Substitutions in a minibinder designed against FlgN

The target is the FlgN protein from Verrucomicrobiota, possibly a single domain of it: MPEKAFVSSIEALEAFRSDLVLYISKARPALEEVSADVTRMRLWLEDDQRRHWQGELRRRGKELEQAQSALFSARVSHLGKETSAELMAVQRAKRAMDEAETKMRVLKKWDRDFESRVDPLVKQTEKLHTVLANDLVQALAYLARTIETLSAYAQVKAQGTQAPGTQIVDPSKMDMT

The starting binder is: MDDDDDDDDDDIREFLKNMSDDGRLFFLEQFKKKVTKLDALHKSFGGSSKTDPQIDALFELVEIVAEMFQSFS

Computed backbone of the complex, before any changes:
Amino acid sequence: MPEKAFVSSIEALEAFRSDLVLYISKARPALEEVSADVTRMRLWLEDDQRRHWQGELRRRGKELEQAQSALFSARVSHLGKETSAELMAVQRAKRAMDEAETKMRVLKKWDRDFESRVDPLVKQTEKLHTVLANDLVQALAYLARTIETLSAYAQVKAQGTQAPGTQIVDPSKMDMT
Amino acid sequence: MDDDDDDDDDDIREFLKNMSDDGRLFFLEQFKKKVTKLDALHKSFGGSSKTDPQIDALFELVEIVAEMFQSFS
Repeated sequence: MPEKAFVSSIEALEAFRSDLVLYISKARPALEEVSADVTRMRLWLEDDQRRHWQGELRRRGKELEQAQSALFSARVSHLGKETSAELMAVQRAKRAMDEAETKMRVLKKWDRDFESRVDPLVKQTEKLHTVLANDLVQALAYLARTIETLSAYAQVKAQGTQAPGTQIVDPSKMDMT
Repeated sequence: MDDDDDDDDDDIREFLKNMSDDGRLFFLEQFKKKVTKLDALHKSFGGSSKTDPQIDALFELVEIVAEMFQSFS
């Protein structure tokens, strides 16, 4: 059983390396998609929503001015009679302005909160990306060299030859090609 | 090449039309699905039942995006 245990160990290392390749190939793109979505949300807040609601404030401000002028003209023309439609138009324009002002306050809050709450979390996701893109790729290279060395020993033992022409190299010394 | 991206403005306006309440809910669901997929891959590879601190940060991002979308409801 010792010889079967040794061959099974090489096969286990090969299976582990294959699993690691597959993991990196799936996990790295998934993380990059998540990071892209966070970036999309930042742009949506800082550019799209800010520009939109600043424009809405200006437009709704003009609508409120127009409604107030119509109410004033109606009151002057009729000494306060028949102003219900004009008054309701002013109330609608005021509610529209209140909504836009509320959205601007929400945007201002998130401008601060994105920096304080989201950026530290993005840094954590960047650490994971470094592991997937650099550290685990280096581990793949070490596993490949280790498997080759162990396979060479297994071949020499099966053939009855003296020690192989290559030695097992310490993985910490193999940071060059 | 200095670009004034007028095409980006049209795409952004179309994106804003799609970012209604339903569009935001759909985006949040897709974002959550991606984070959940990444967590599942991590657990499947490592064989650990524990969530990595970096994976915890991803789930916290899901909660923050949900909170942000609620702010605009």

All structures and effects described here are computed, so each outcome reflects a prediction and not an experiment.

The first mutant changes L to I at position 41, H to L at 42 and F to V at 45, all in binder helix 2, and is predicted to be neutral. I41 and V45 cover less of the target, losing contact with Y23 and with F16, D19 and L20, respectively. L42 trades a hydrogen bond to target Y23 for packing against L128, which may offset these losses. The starting binder remains the best design so far.

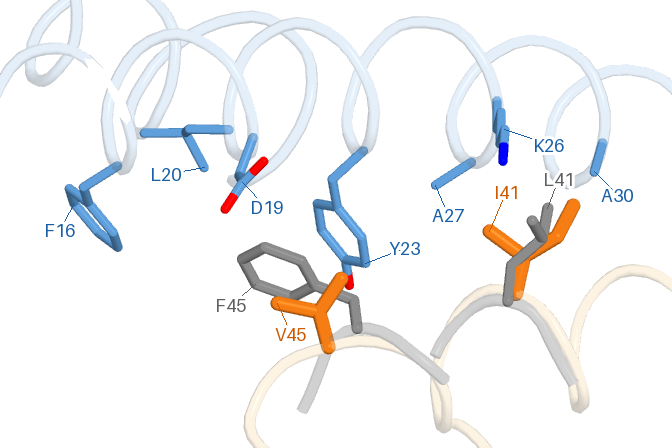
Binder positions 41 (L to I) and 45 (F to V) near target F16, Y23 and K26, with old side chains gray, new ones orange and target residues blue. Throughout, dashed lines are the polar contacts of just the one model drawn; the text goes by what most predictions agree on, which may be fewer bonds.

Changing L to Y at position 38 in helix 2 and F to I at 72 in helix 3 is predicted to diminish binding. Y38 keeps the leucine's contacts with target A27, A30 and L31 and also reaches L128 and L132. The smaller I72 still meets target W44 and L107 but loses L45 and V106. Either crowding at 38 or poorer hydrophobic filling at 72 could be responsible.

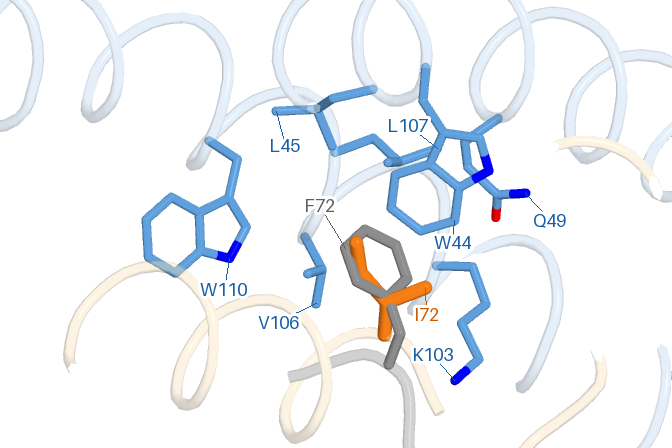
F to I at position 72, with target W44, L45, V106 and L107.

The next mutant combines M to V at loop position 19, L to M at 41 and E to R at 67 in helix 3. It ranks far worse. V19 loses the methionine's contact with target W44, whereas M41 preserves the leucine's contacts. R67 replaces a salt bridge to target R117 with two neighboring positive charges, a plausible though unisolated cause. The backbone hydrogen bond from binder F72 to target K103 also disappears.

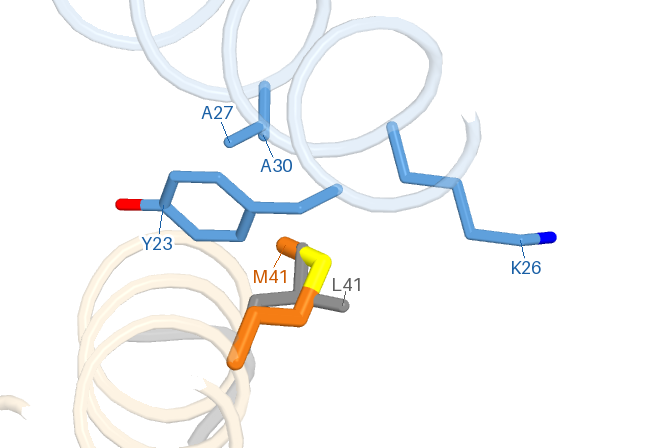
L to M at position 41, beside target Y23, K26 and A27.

Substituting F to L at position 15 in helix 1, with E to A at 60 and E to Y at 67 in helix 3, is predicted to be deleterious. L15 lacks the aromatic ring's contacts with target R40 and W44, while A60 still touches L121. Y67 lies against target W110 but cannot form a salt bridge with R117, again suggesting a role for the negative charge.

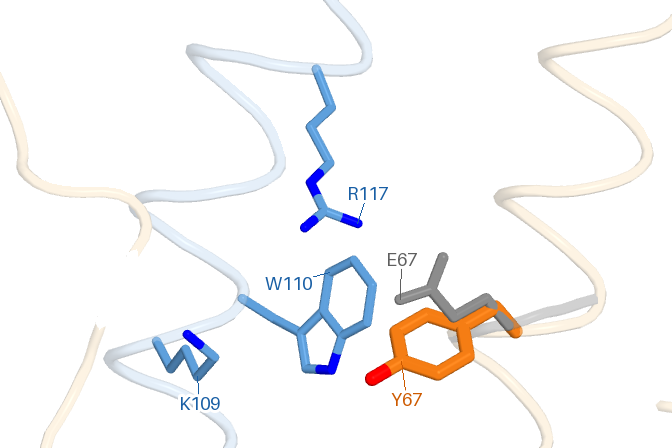
E to Y at position 67, with target W110 and R117.

A mutant with L to F at position 41 and M to I at 68 in helix 3 ranks about level with the starting binder. F41 retains target Y23 and K26 but loses A27. I68 meets the same hydrophobic group as the methionine, target M41, L45, W110 and F114, so this site appears to accept a branched side chain.

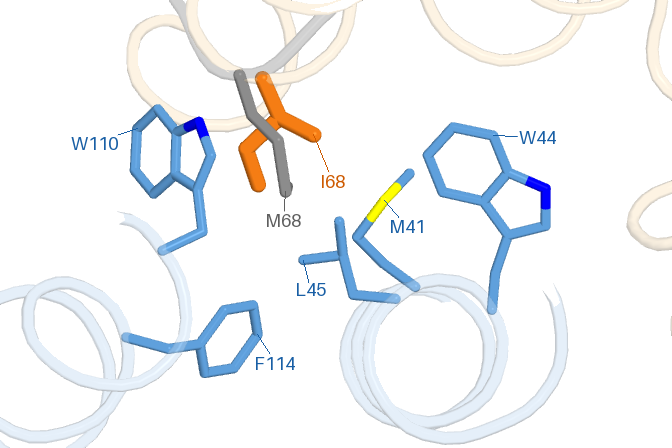
M to I at position 68, among target M41, L45, W110 and F114.

In helix 2, F to K at position 31 together with L to F at 38 is predicted to diminish binding sharply. The complex cannot be placed with confidence, so the new contacts are unknown. F31 originally rests on target V34, D37 and V38, and L38 on A27, A30 and L31. A charge near the valines or a rigid ring against the alanines could disrupt this largely nonpolar surface.

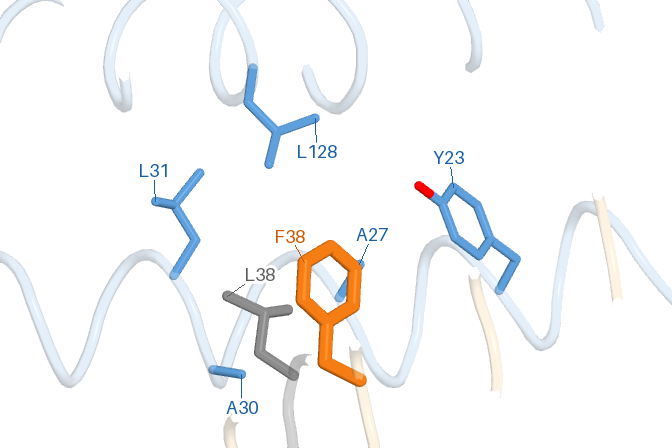
L to F at position 38, with target A27, A30 and L31.

The following mutant carries F to M at position 27 and K to N at 34 in helix 2, plus S to Y at the terminal position 73. Its predicted effect is strongly deleterious. M27 keeps target M41 but loses D37. N34 has only a hydrogen bond to D37, where lysine formed a salt bridge and lay against E33 and V34. Position 73 only grazes target K103 in either form, so the changes around D37 are the likelier explanation.

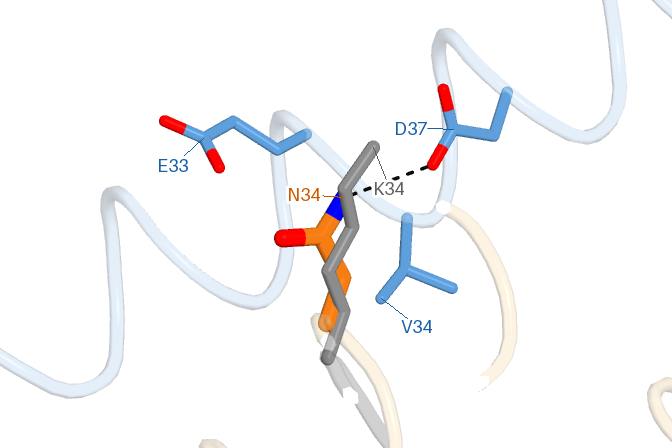
K to N at position 34, near target E33, V34 and D37.

Pairing I to L at position 12 in helix 1 with R to K at 24 in helix 2 leaves predicted binding essentially unchanged. Neither residue at 12 touches the target consistently. K24 keeps the positive charge but loses the arginine's contact with target W44, which therefore seems dispensable here.

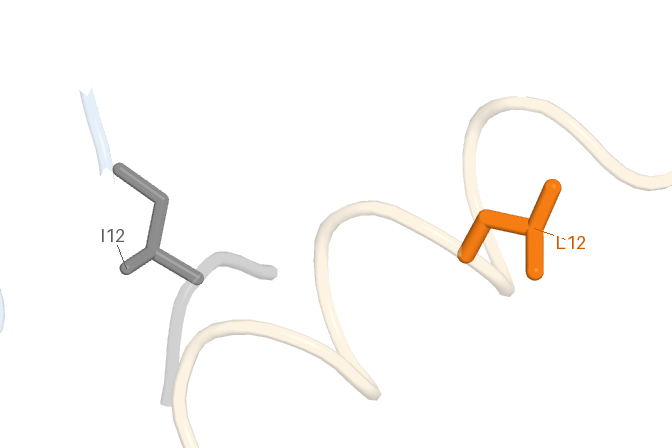
I to L at position 12, with the old binder overlaid on the new pose and no target residue near enough to draw.

With V to L at position 35 in helix 2, and E to V at 67 and F to V at 69 in helix 3, the design ranks far worse. No reliable arrangement of the complex emerges. In the starting binder, V35 touches target V34, E67 pairs with R117, and F69 lies on M41 and W44. Losing both an acid and an aromatic ring may undermine helix 3, although the added bulk at 35 could also contribute.

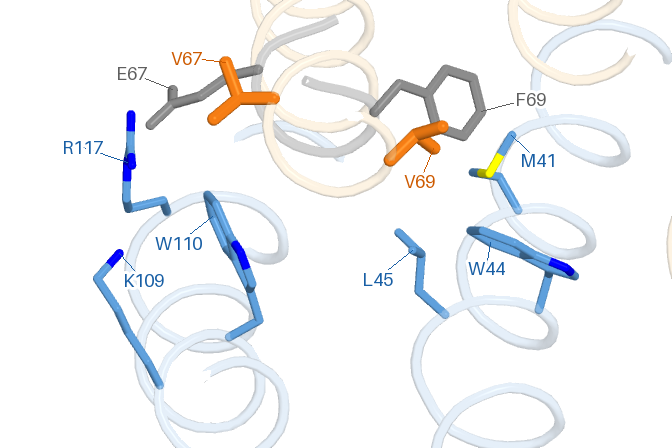
E to V at position 67 and F to V at 69, with target M41, W44, W110 and R117.

Combining I to L at position 12 with M to N at 19 is predicted to boost binding. L12 only brushes target D37, while N19 exchanges packing on target W44 for a hydrogen bond to Q49. Because the substitution at 12 was part of a neutral mutant earlier, the loop's new polar contact is the more probable source of the gain. Both substitutions are carried forward in what is now the best design so far.

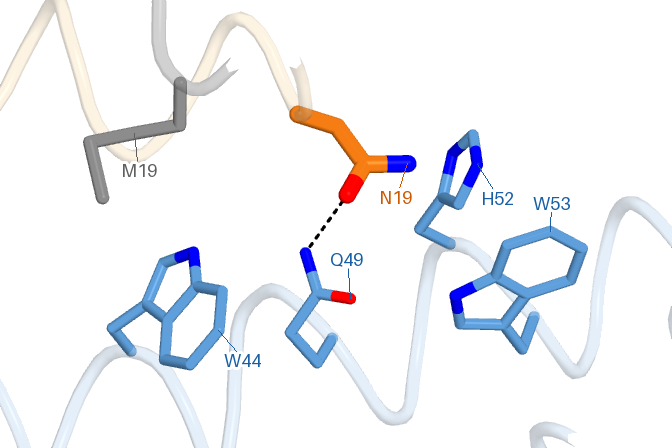
M to N at position 19, with target W44 and Q49.

On this background, K to R at position 17 in helix 1 and L to W at 38 are predicted to diminish binding. R17 adds a salt bridge to an existing contact with target D48. W38 reaches target A30 and L128 and hydrogen-bonds to the backbone of A27, but binder L41 loses its contact with A27. The large ring may displace its neighbors, outweighing the added interactions.

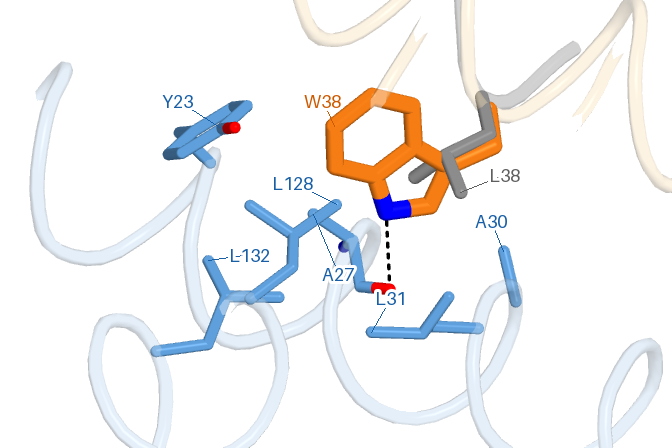
L to W at position 38, among target A27, A30, L31 and L128.

The next mutant has R to I at position 24, L to F at 38 and S to I at 71 in helix 3, and ranks far below the best design so far. Its placement is too uncertain to read contacts from. R24 previously lay on target W44, and isoleucine cannot reproduce the hydroxyl hydrogen bond from S71 to target W110. Every mutant with an aromatic residue at 38 has ranked worse, suggesting a size limit beside target A27 and L31, though each carries other substitutions.

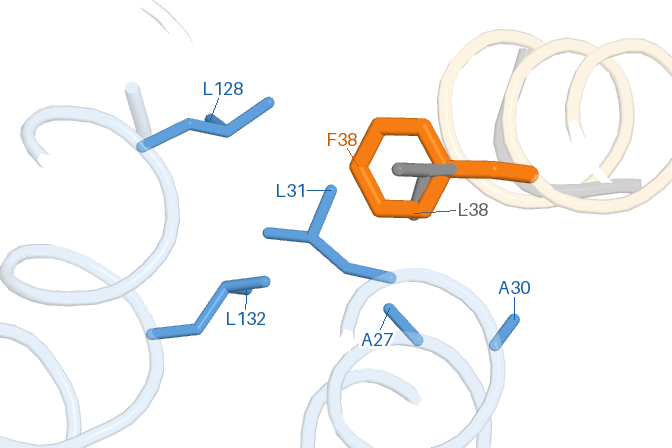
L to F at position 38, near target A27, L31 and L128.

Changing K to L at position 34 and V to I at 65 in helix 3 is predicted to be neutral, and neither is kept. L34 gives up the salt bridge to target D37 but lies against A30, E33 and V34, while I65 retains target M41. Nonpolar packing can apparently replace the charge at 34, compensation that the earlier asparagine did not offer.

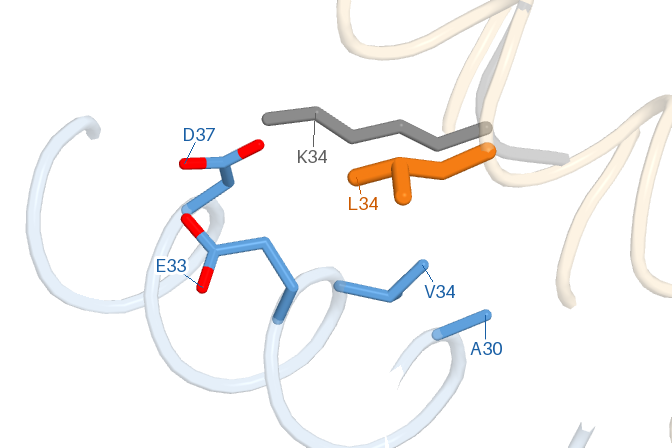
K to L at position 34, with target A30, E33, V34 and D37.

A mutant with F to M at position 31, L to I at 61 in helix 3 and M to I at 68 is predicted to be beneficial. M31 keeps only target D37, losing V34 and V38. I61 shifts from target V118 to V122 while holding L121, and I68 loses W44 but keeps M41, L45, W110 and F114. Binder F27 and K34 gain target R40 and V34, respectively. The contacts do not clearly explain the improvement, which may reflect a better overall fit. All three substitutions join the best design so far.

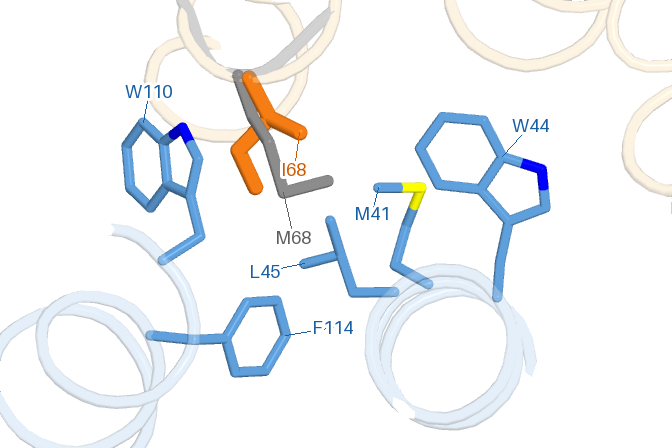
M to I at position 68, with target M41, W44, L45, W110 and F114.

Substituting I to V at position 55 and I to Q at 68, both in helix 3, ranks worse. The shorter V55 nearly loses contact with target L128. Q68 touches target W110 and forms a backbone hydrogen bond with it, but leaves M41, L45 and F114, and binder I64 and E67 lose their packing on W110. A polar amide probably suits this hydrophobic site less well than methionine or isoleucine.

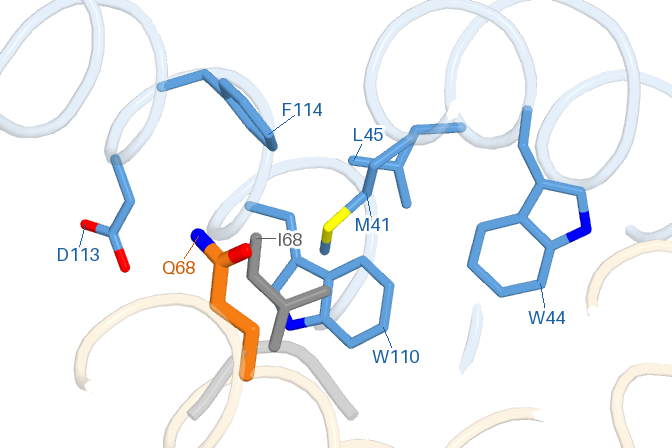
I to Q at position 68, with target M41, L45, W110 and F114.

The best design overall carries L12, N19, M31, I61 and I68. It ranks better than the starting binder and has a confidently predicted interface: MDDDDDDDDDDLREFLKNNSDDGRLFFLEQMKKKVTKLDALHKSFGGSSKTDPQIDALFEIVEIVAEIFQSFS

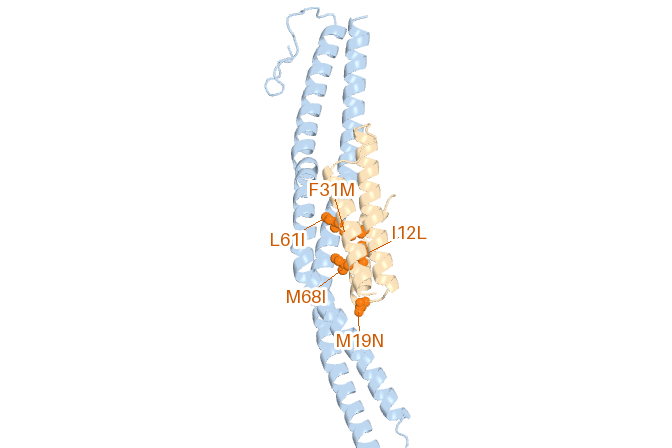
The final complex, with the target pale blue, the binder pale orange and side chains that differ from the start as orange spheres.

For this target, the predictions favor a binder that presents a broad hydrophobic face on helices 2 and 3. In helix 3, they favor isoleucine or methionine at 68 against target M41, L45, W110 and F114, phenylalanines at 69 and 72 around W44, and aliphatic residues at 55, 61 and 64 along the surface from W110 to L128. In helix 2, they favor F27 against target M41, a nonpolar residue at 31 and leucine at 38 beside A27 and L31. Positions 41, 42 and 45 appear more tolerant, and 34 accepts either lysine or leucine.

The favored polar contacts are binder N19 with target Q49, E67 with R117 and S71 with W110. The predictions argue against aromatic residues at 38, loss of the acid at 67, a polar residue at 68 and smaller side chains at 69 or 72. Since every mutant combines substitutions, these preferences are inferences, best supported at 38 and 67, where several different replacements all appear in mutants that rank worse.